The starting design is a nanobody of 113 residues, set against a target annotated as an Fe-S oxidoreductase.

Target sequence: MPPINFKKFKAEFEQKRQSYRSYITKLENNIPRGIDNITAETDKEVWKEIDCLSCANCCKKMTPTFTSQDIKRIASHLRVSPKAFKEKWLKQEKGETDWVNVSQPCQFLDLKTNMCTIYEVRPADCAGFPHLAKKKAVDYLHIHKQNIEYCPATLKFVELLKERVKV

Starting nanobody: DVQLVESGGGLVQPGGSLRLSCAASESFLDAPYTAWYRQGPGEQRELVAVIFRSGKTQYADSVKGRFTISRDNAKNMVYLLMSNLRPEDTAVYYCNRPSEVPWGQGTQVTVSS

The predicted pose of the binder on its target:
């Protein structure tokens, strides 16, 4: 499977963004019966063509949320206290309860090797991204509408979904 | 500082096998992972296989079931055992890990009849 061609991805997004976002909006307004099964099958097809291990675009463009469980697990893996981990690696915006990474690109992405240095213990938000196979697919359609800009897997997902479900 | 030196490449017939070696001047346990990459003529460098500090491994779909990454911590070596080689596996193979380690010279693998 070849590496992701980001120039081609960006060009494809620019060409299709209005059509795909409009499609999802129409889908949100009239959810067909069986949509959860269709999205589950569509998800399986996406991964035949897309290799996220080599992509890392979300690590470069987005700020994942770290839960308390994520913080404990990652801190243990790095052999530091949860307090030390939060102080060094995360920030909490004023008025927010969520912890996020301190930088974009993500401070855990090694740019030379293009891989996450904490991949094995990465936050649940990262491990589940782009959330294509979630139960109650309807709850994630708005996220997919946004993520076609950043995620080749999500763009492919919407392309395949559009072929399978007419609005 | 840390240097990674690739070896074990060569000319092999389709269906053949090779074992590549990645030698390090320091322990691989200090890095969260070590990975093999390859770059074919006119292509971008692509990830092939990774071994994490825990010993868990992951592979690009194109090589799953044919390639095996492994590690010998006592010798500071990471290996890539390649079997059932195909012409499309022809590339310069590199190993690397997170840190300020530069890319090495790589080792050429050529699969041709």

Residues are numbered sequentially along each chain, not by an antibody scheme. All structures and binding effects described here are computed, not measured.

The nanobody sits mainly on a target loop running from Asp110 to Glu120. Its CDR3 hydrogen bonds to the target's Asp110 and Lys112, largely through backbone atoms. In CDR1, Tyr33 lies against the target's Thr113 and Met115, and Pro32 meets Thr117. CDR2 covers the target's Leu53, Met115, Tyr119 and Glu120, while framework residues extend the contact to the target's N-terminus.

## Design 1: positions 54 and 99

Methionine in place of the nanobody's Ser54, with threonine in place of Ser99, is predicted to be deleterious. Ser54 hydrogen bonds to the target's Glu120, whereas methionine rests against it and bonds only through its backbone. Thr99 keeps the backbone bond to the target's Lys112 but loses the one to Asp110. The nanobody's Gln58 gains a hydrogen bond to the target's Tyr119, evidently too little to compensate. Either mutation could be responsible, and the starting design remains the current lead.

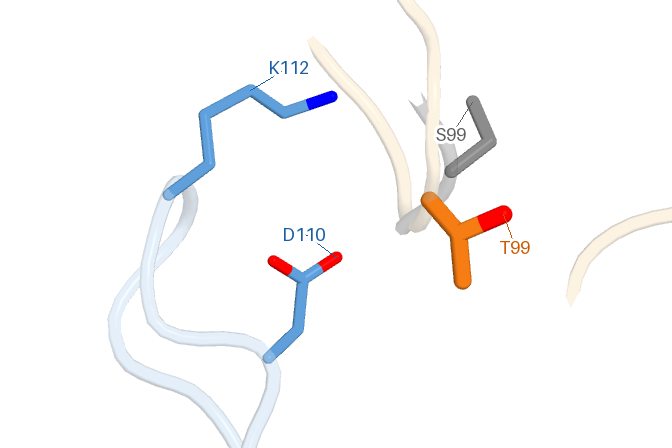
Threonine in place of Ser99 near the target's Asp110 and Lys112, with the old side chain in gray, the new one in orange and target residues in blue. In every panel, a dashed line is a polar contact in that particular model; the discussion ignores those that don't recur across predictions.

## Design 2: position 52

Tyrosine in place of Phe52 in CDR2 is predicted to be neutral. Both rings lie against the target's Met115, Tyr119 and Glu120, and the added hydroxyl finds no hydrogen bond. Elsewhere, the nanobody's Gln58 bonds to the target's Tyr119. Its Asp61 gains a backbone bond to the target's Asp51, though this brings like charges close together. The mutation is not kept.

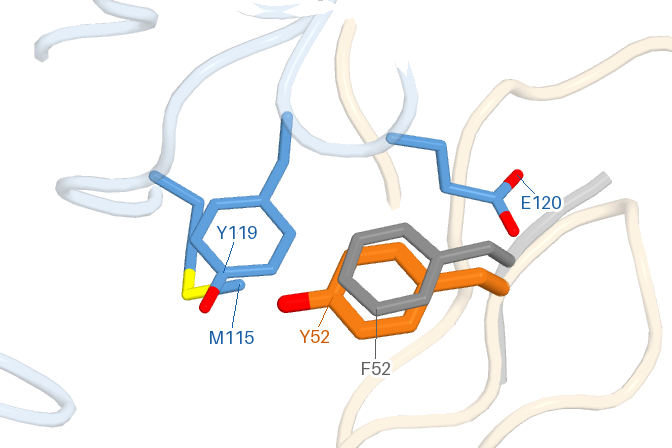
Tyrosine in place of Phe52, with the target's Met115, Tyr119 and Glu120.

## Design 3: positions 98 and 99

With arginine in place of Pro98 and aspartate in place of Ser99, the change is predicted to be strongly deleterious. The variant cannot be placed reliably on the target, so only the old contacts offer clues. Pro98 fits against the target's Asp110 and Thr117, and its ring may hold CDR3 in shape for the neighboring backbone bonds. Losing that constraint could be costly, as could putting a negative charge near the target's Asp110.

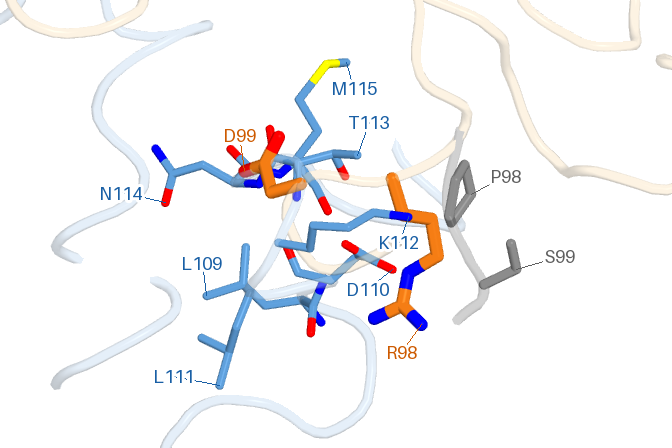
Arginine in place of Pro98 and aspartate in place of Ser99, laid onto the earlier design's pose beside target residues Leu109 to Met115.

## Design 4: positions 52 and 101

Pairing tyrosine in place of Phe52 with threonine in place of Val101 is predicted to be beneficial. Tyr52 keeps the same target neighbors, and Thr101 keeps valine's backbone bond to the target's Lys112. The gains at the nanobody's Gln58 and Asp61 repeat those of design 2.

Since tyrosine alone is neutral, the comparison points to threonine. It has valine's branched shape but is more polar, which may suit this spot, although no new contact explains the gain. This design becomes the current lead, carrying both mutations forward.

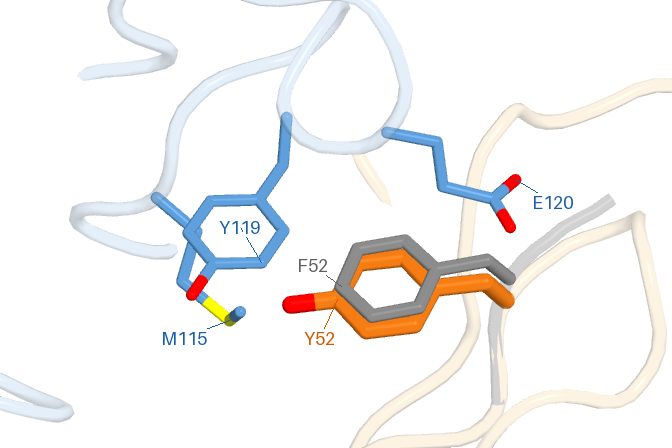
Tyrosine in place of Phe52, beside the target's Met115, Tyr119 and Glu120.

## Design 5: positions 52 and 98

Phenylalanine in place of Tyr52, together with alanine in place of Pro98, is predicted to be highly deleterious, and no dependable model of the complex emerges. The two aromatic rings behave alike in design 2, so suspicion falls on alanine. It offers less surface to the target's Asp110 and Thr117 and probably leaves CDR3 more flexible.

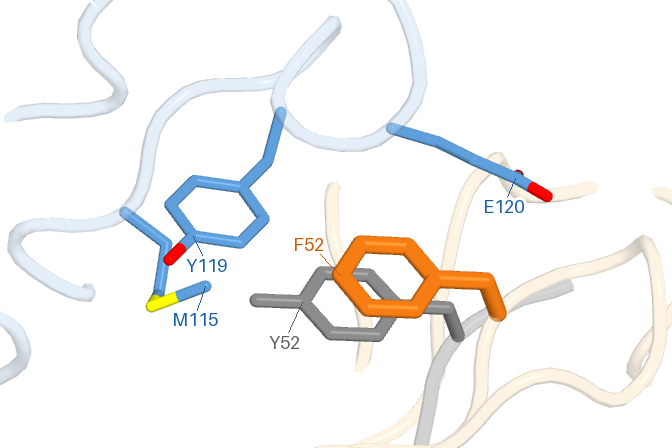
Phenylalanine in place of Tyr52, with the target's Met115, Tyr119 and Glu120.

## Design 6: positions 33 and 52

This design has asparagine in place of Tyr33 and histidine in place of Tyr52, and is predicted to be strongly deleterious. Its position on the target is uncertain. In the current lead, Tyr33 hydrogen bonds to the target's Thr113 and the backbone of Met115, while Tyr52 also touches Met115. Smaller, more polar side chains probably cover this patch poorly, but their separate effects are unknown.

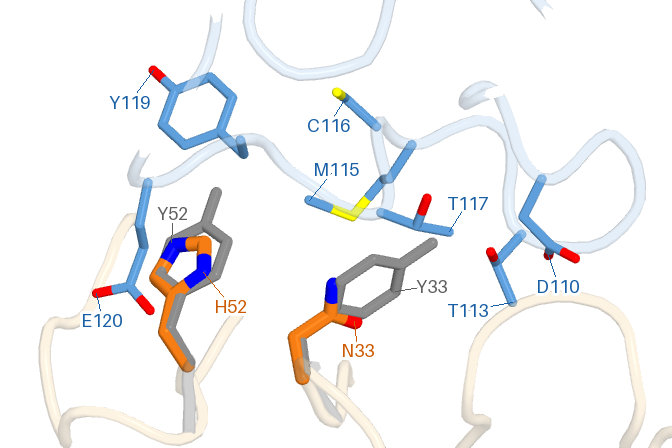
Asparagine in place of Tyr33 and histidine in place of Tyr52, laid onto the earlier design's pose near the target's Thr113, Met115, Tyr119 and Glu120.

## Design 7: positions 52 and 99

Combining phenylalanine in place of Tyr52 with leucine in place of Ser99 is predicted to be markedly deleterious. Leu99 bonds through its backbone to the target's Asp110 and Lys112, where serine in the current lead reaches only Lys112. The nanobody's Ser62 also gains a bond to the target's Met1.

However, Phe52 loses touch with the target's Met115. The nanobody's Tyr33 gives up its close fit against Thr113 and its bond to the Met115 backbone, and Asp61 loses its bond to the target's Asp51. Gains at the edges seem unable to offset a loosened center.

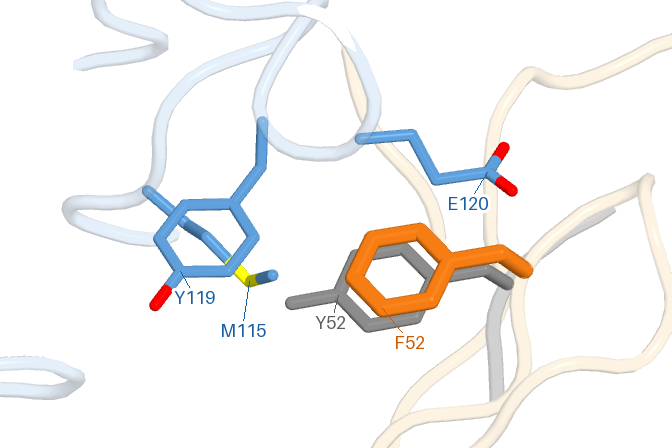
Phenylalanine in place of Tyr52, shown with the target's Met115, Tyr119 and Glu120.

## Design 8: position 101

Glutamine in place of Thr101 is predicted to be strongly deleterious. The backbone bond to the target's Lys112 survives, and the nanobody's Ser99 even adds a bond to that lysine, but Tyr33 again loses its bond to the target's Met115 backbone. Polarity alone is therefore insufficient at position 101. The short, branched shape shared by valine and threonine may help seat the loop.

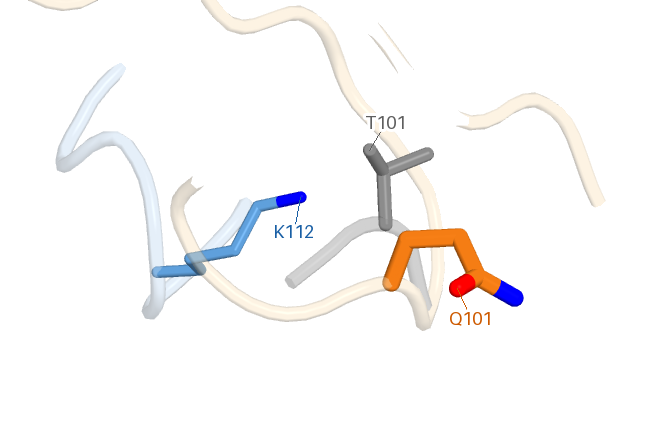
Glutamine in place of Thr101, next to the target's Lys112.

## Design 9: position 32

Putting tyrosine in place of Pro32 in CDR1 is predicted to be severely deleterious, leaving no trustworthy binding arrangement. Proline makes a compact contact with the target's Thr117, directly beside the nanobody's Tyr33. A large ring may crowd this spot, or CDR1 may need proline's rigidity.

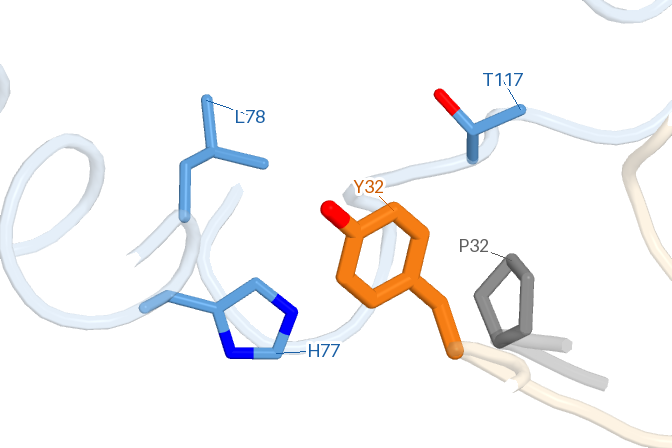
Tyrosine in place of Pro32, with the target's His77, Leu78 and Thr117.

## Design 10: position 52

On its own, phenylalanine in place of Tyr52 is predicted to be neutral. The ring still meets the target's Met115, Tyr119 and Glu120, and the nanobody's Asp61 loses contact with the target's Asp51 at no evident cost. The current lead keeps tyrosine.

This single mutation helps interpret earlier pairs. It supports Thr101 as the source of the predicted gain in design 4, and implicates Ala98 and Leu99 in the losses of designs 5 and 7.

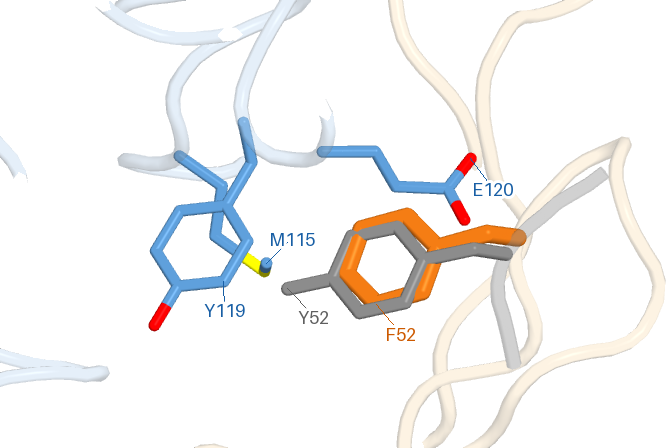
Phenylalanine in place of Tyr52, facing the target's Met115, Tyr119 and Glu120.

## Design 11: positions 59 and 98

Aspartate in place of Tyr59, with valine in place of Pro98, is predicted to be strongly deleterious, and the complex cannot be modelled with confidence. Tyr59 only grazes the target's Leu53, though it may support the nanobody's own fold. Valine is close to proline in size but lacks its backbone-locking ring. The outcome fits a need for proline, without ruling out harm from the aspartate.

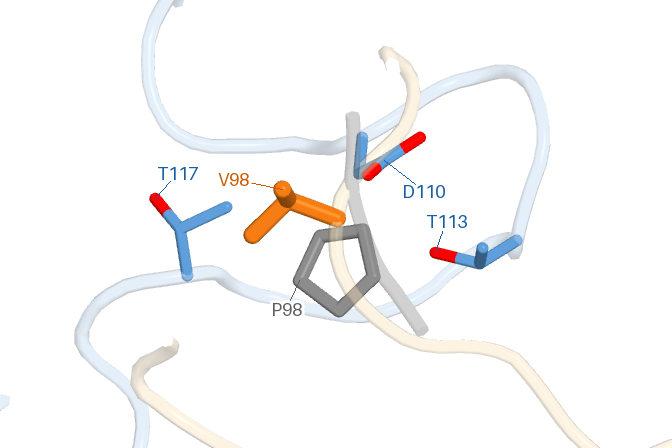
Valine in place of Pro98, with the target's Asp110, Thr113 and Thr117.

## Design 12: position 58

Arginine in place of Gln58 in CDR2 is predicted to be beneficial. Like glutamine, it lies against the target's Leu53 and Tyr119 and hydrogen bonds to Tyr119. Meanwhile, the nanobody's Tyr33 gains contact with the target's Thr117. Arginine's longer chain and flat, charged tip may fit the leucine and aromatic ring better, although its partners are unchanged. The mutation joins the current lead.

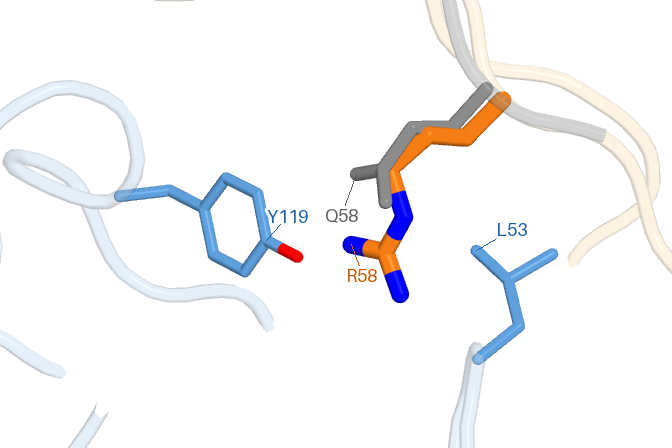
Arginine in place of Gln58, with the target's Leu53 and Tyr119.

## Design 13: position 96

The design with tryptophan in place of Asn96 is predicted to be highly deleterious and yields no credible placement on the target. Asparagine, at the base of CDR3, hydrogen bonds to the target's Lys112 and sits against Thr113. Tryptophan is probably too bulky for this space and lacks the amide oxygen that can accept a hydrogen bond.

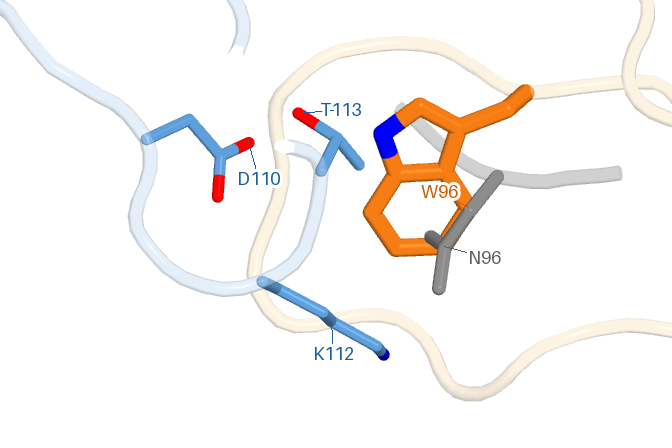
Tryptophan in place of Asn96, near the target's Asp110, Lys112 and Thr113.

## Design 14: position 99

With tyrosine in place of Ser99, the effect is predicted to be beneficial. The backbone now bonds to the target's Asp110 as well as Lys112, and the residue gains a contact with Thr117. Leucine makes the same backbone bonds in design 7 yet fares badly, so those bonds and added bulk are not enough. The likelier advantage is a flat ring that reaches Thr117 while leaving the nanobody's Tyr33 seated. This becomes the current lead.

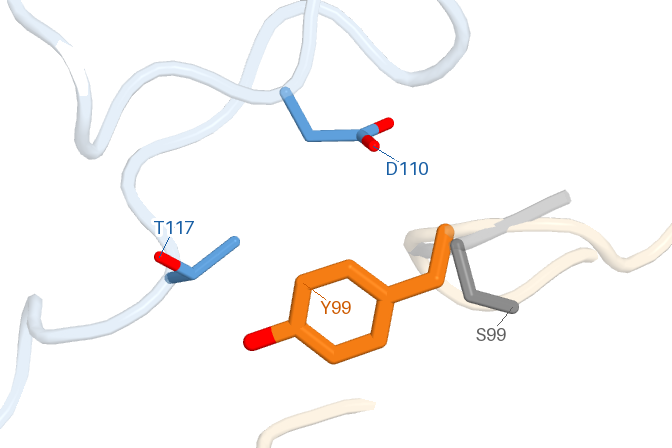
Tyrosine in place of Ser99, with the target's Asp110 and Thr117.

## Design 15: positions 52 and 54

Phenylalanine in place of Tyr52, plus arginine in place of Ser54, is predicted to be deleterious. Either ring at position 52 touches the target's Tyr119 and Glu120. Arg54 rests against Glu120 but loses serine's hydrogen bond and forms no salt bridge, despite the opposite charges. The nanobody's Arg58 also stops lying against the target's Tyr119. Given the neutral ring swap in design 10, Arg54 is the likelier cause, and neither mutation is kept.

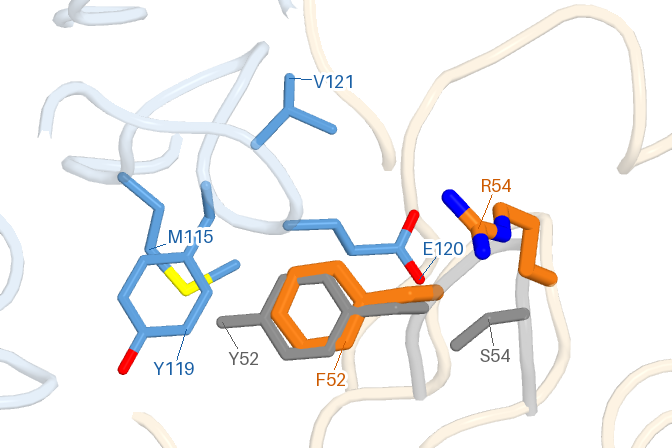
Phenylalanine in place of Tyr52 and arginine in place of Ser54, with the target's Met115, Tyr119, Glu120 and Val121.

## The resulting nanobody

The best overall is design 14, which carries Tyr52, Arg58, Tyr99 and Thr101. Together these mutations are predicted to be strongly beneficial relative to the start, and the interface is modelled with confidence.

Final nanobody: DVQLVESGGGLVQPGGSLRLSCAASESFLDAPYTAWYRQGPGEQRELVAVIYRSGKTRYADSVKGRFTISRDNAKNMVYLLMSNLRPEDTAVYYCNRPYETPWGQGTQVTVSS

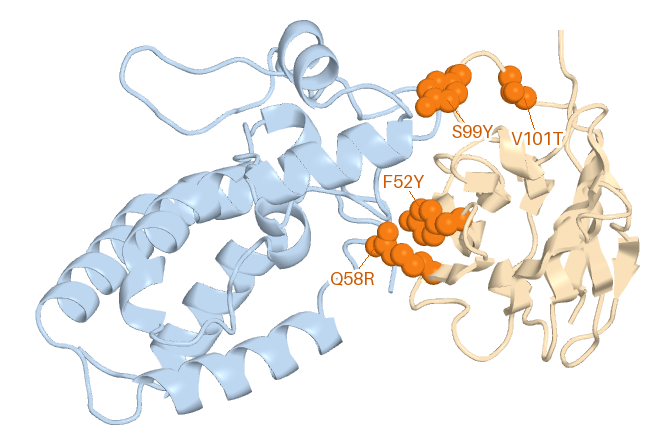
The final complex, with the target in pale blue, the nanobody in pale orange and the side chains that differ from the start as orange spheres.

## What this target wants

The predictions favor a binder that grips the target's loop from Asp110 to Glu120. At the center, they favor keeping the nanobody's Tyr33 against the target's Thr113 and Met115, with prolines at positions 32 and 98 beside Thr117. In CDR3, they favor small, polar Asn96 and short, branched Thr101 at the target's Lys112, and tyrosine at position 99 reaching Thr117. In CDR2, position 52 accepts phenylalanine or tyrosine, arginine at 58 suits the target's Leu53 and Tyr119, and serine at 54 appears best for bonding to Glu120.

The predictions argue against replacing either proline, and against tryptophan at 96, leucine at 99, glutamine at 101 and probably long side chains at 54. They also suggest that a new hydrogen bond at the edge is a poor trade for loosening Tyr33's hold on the target.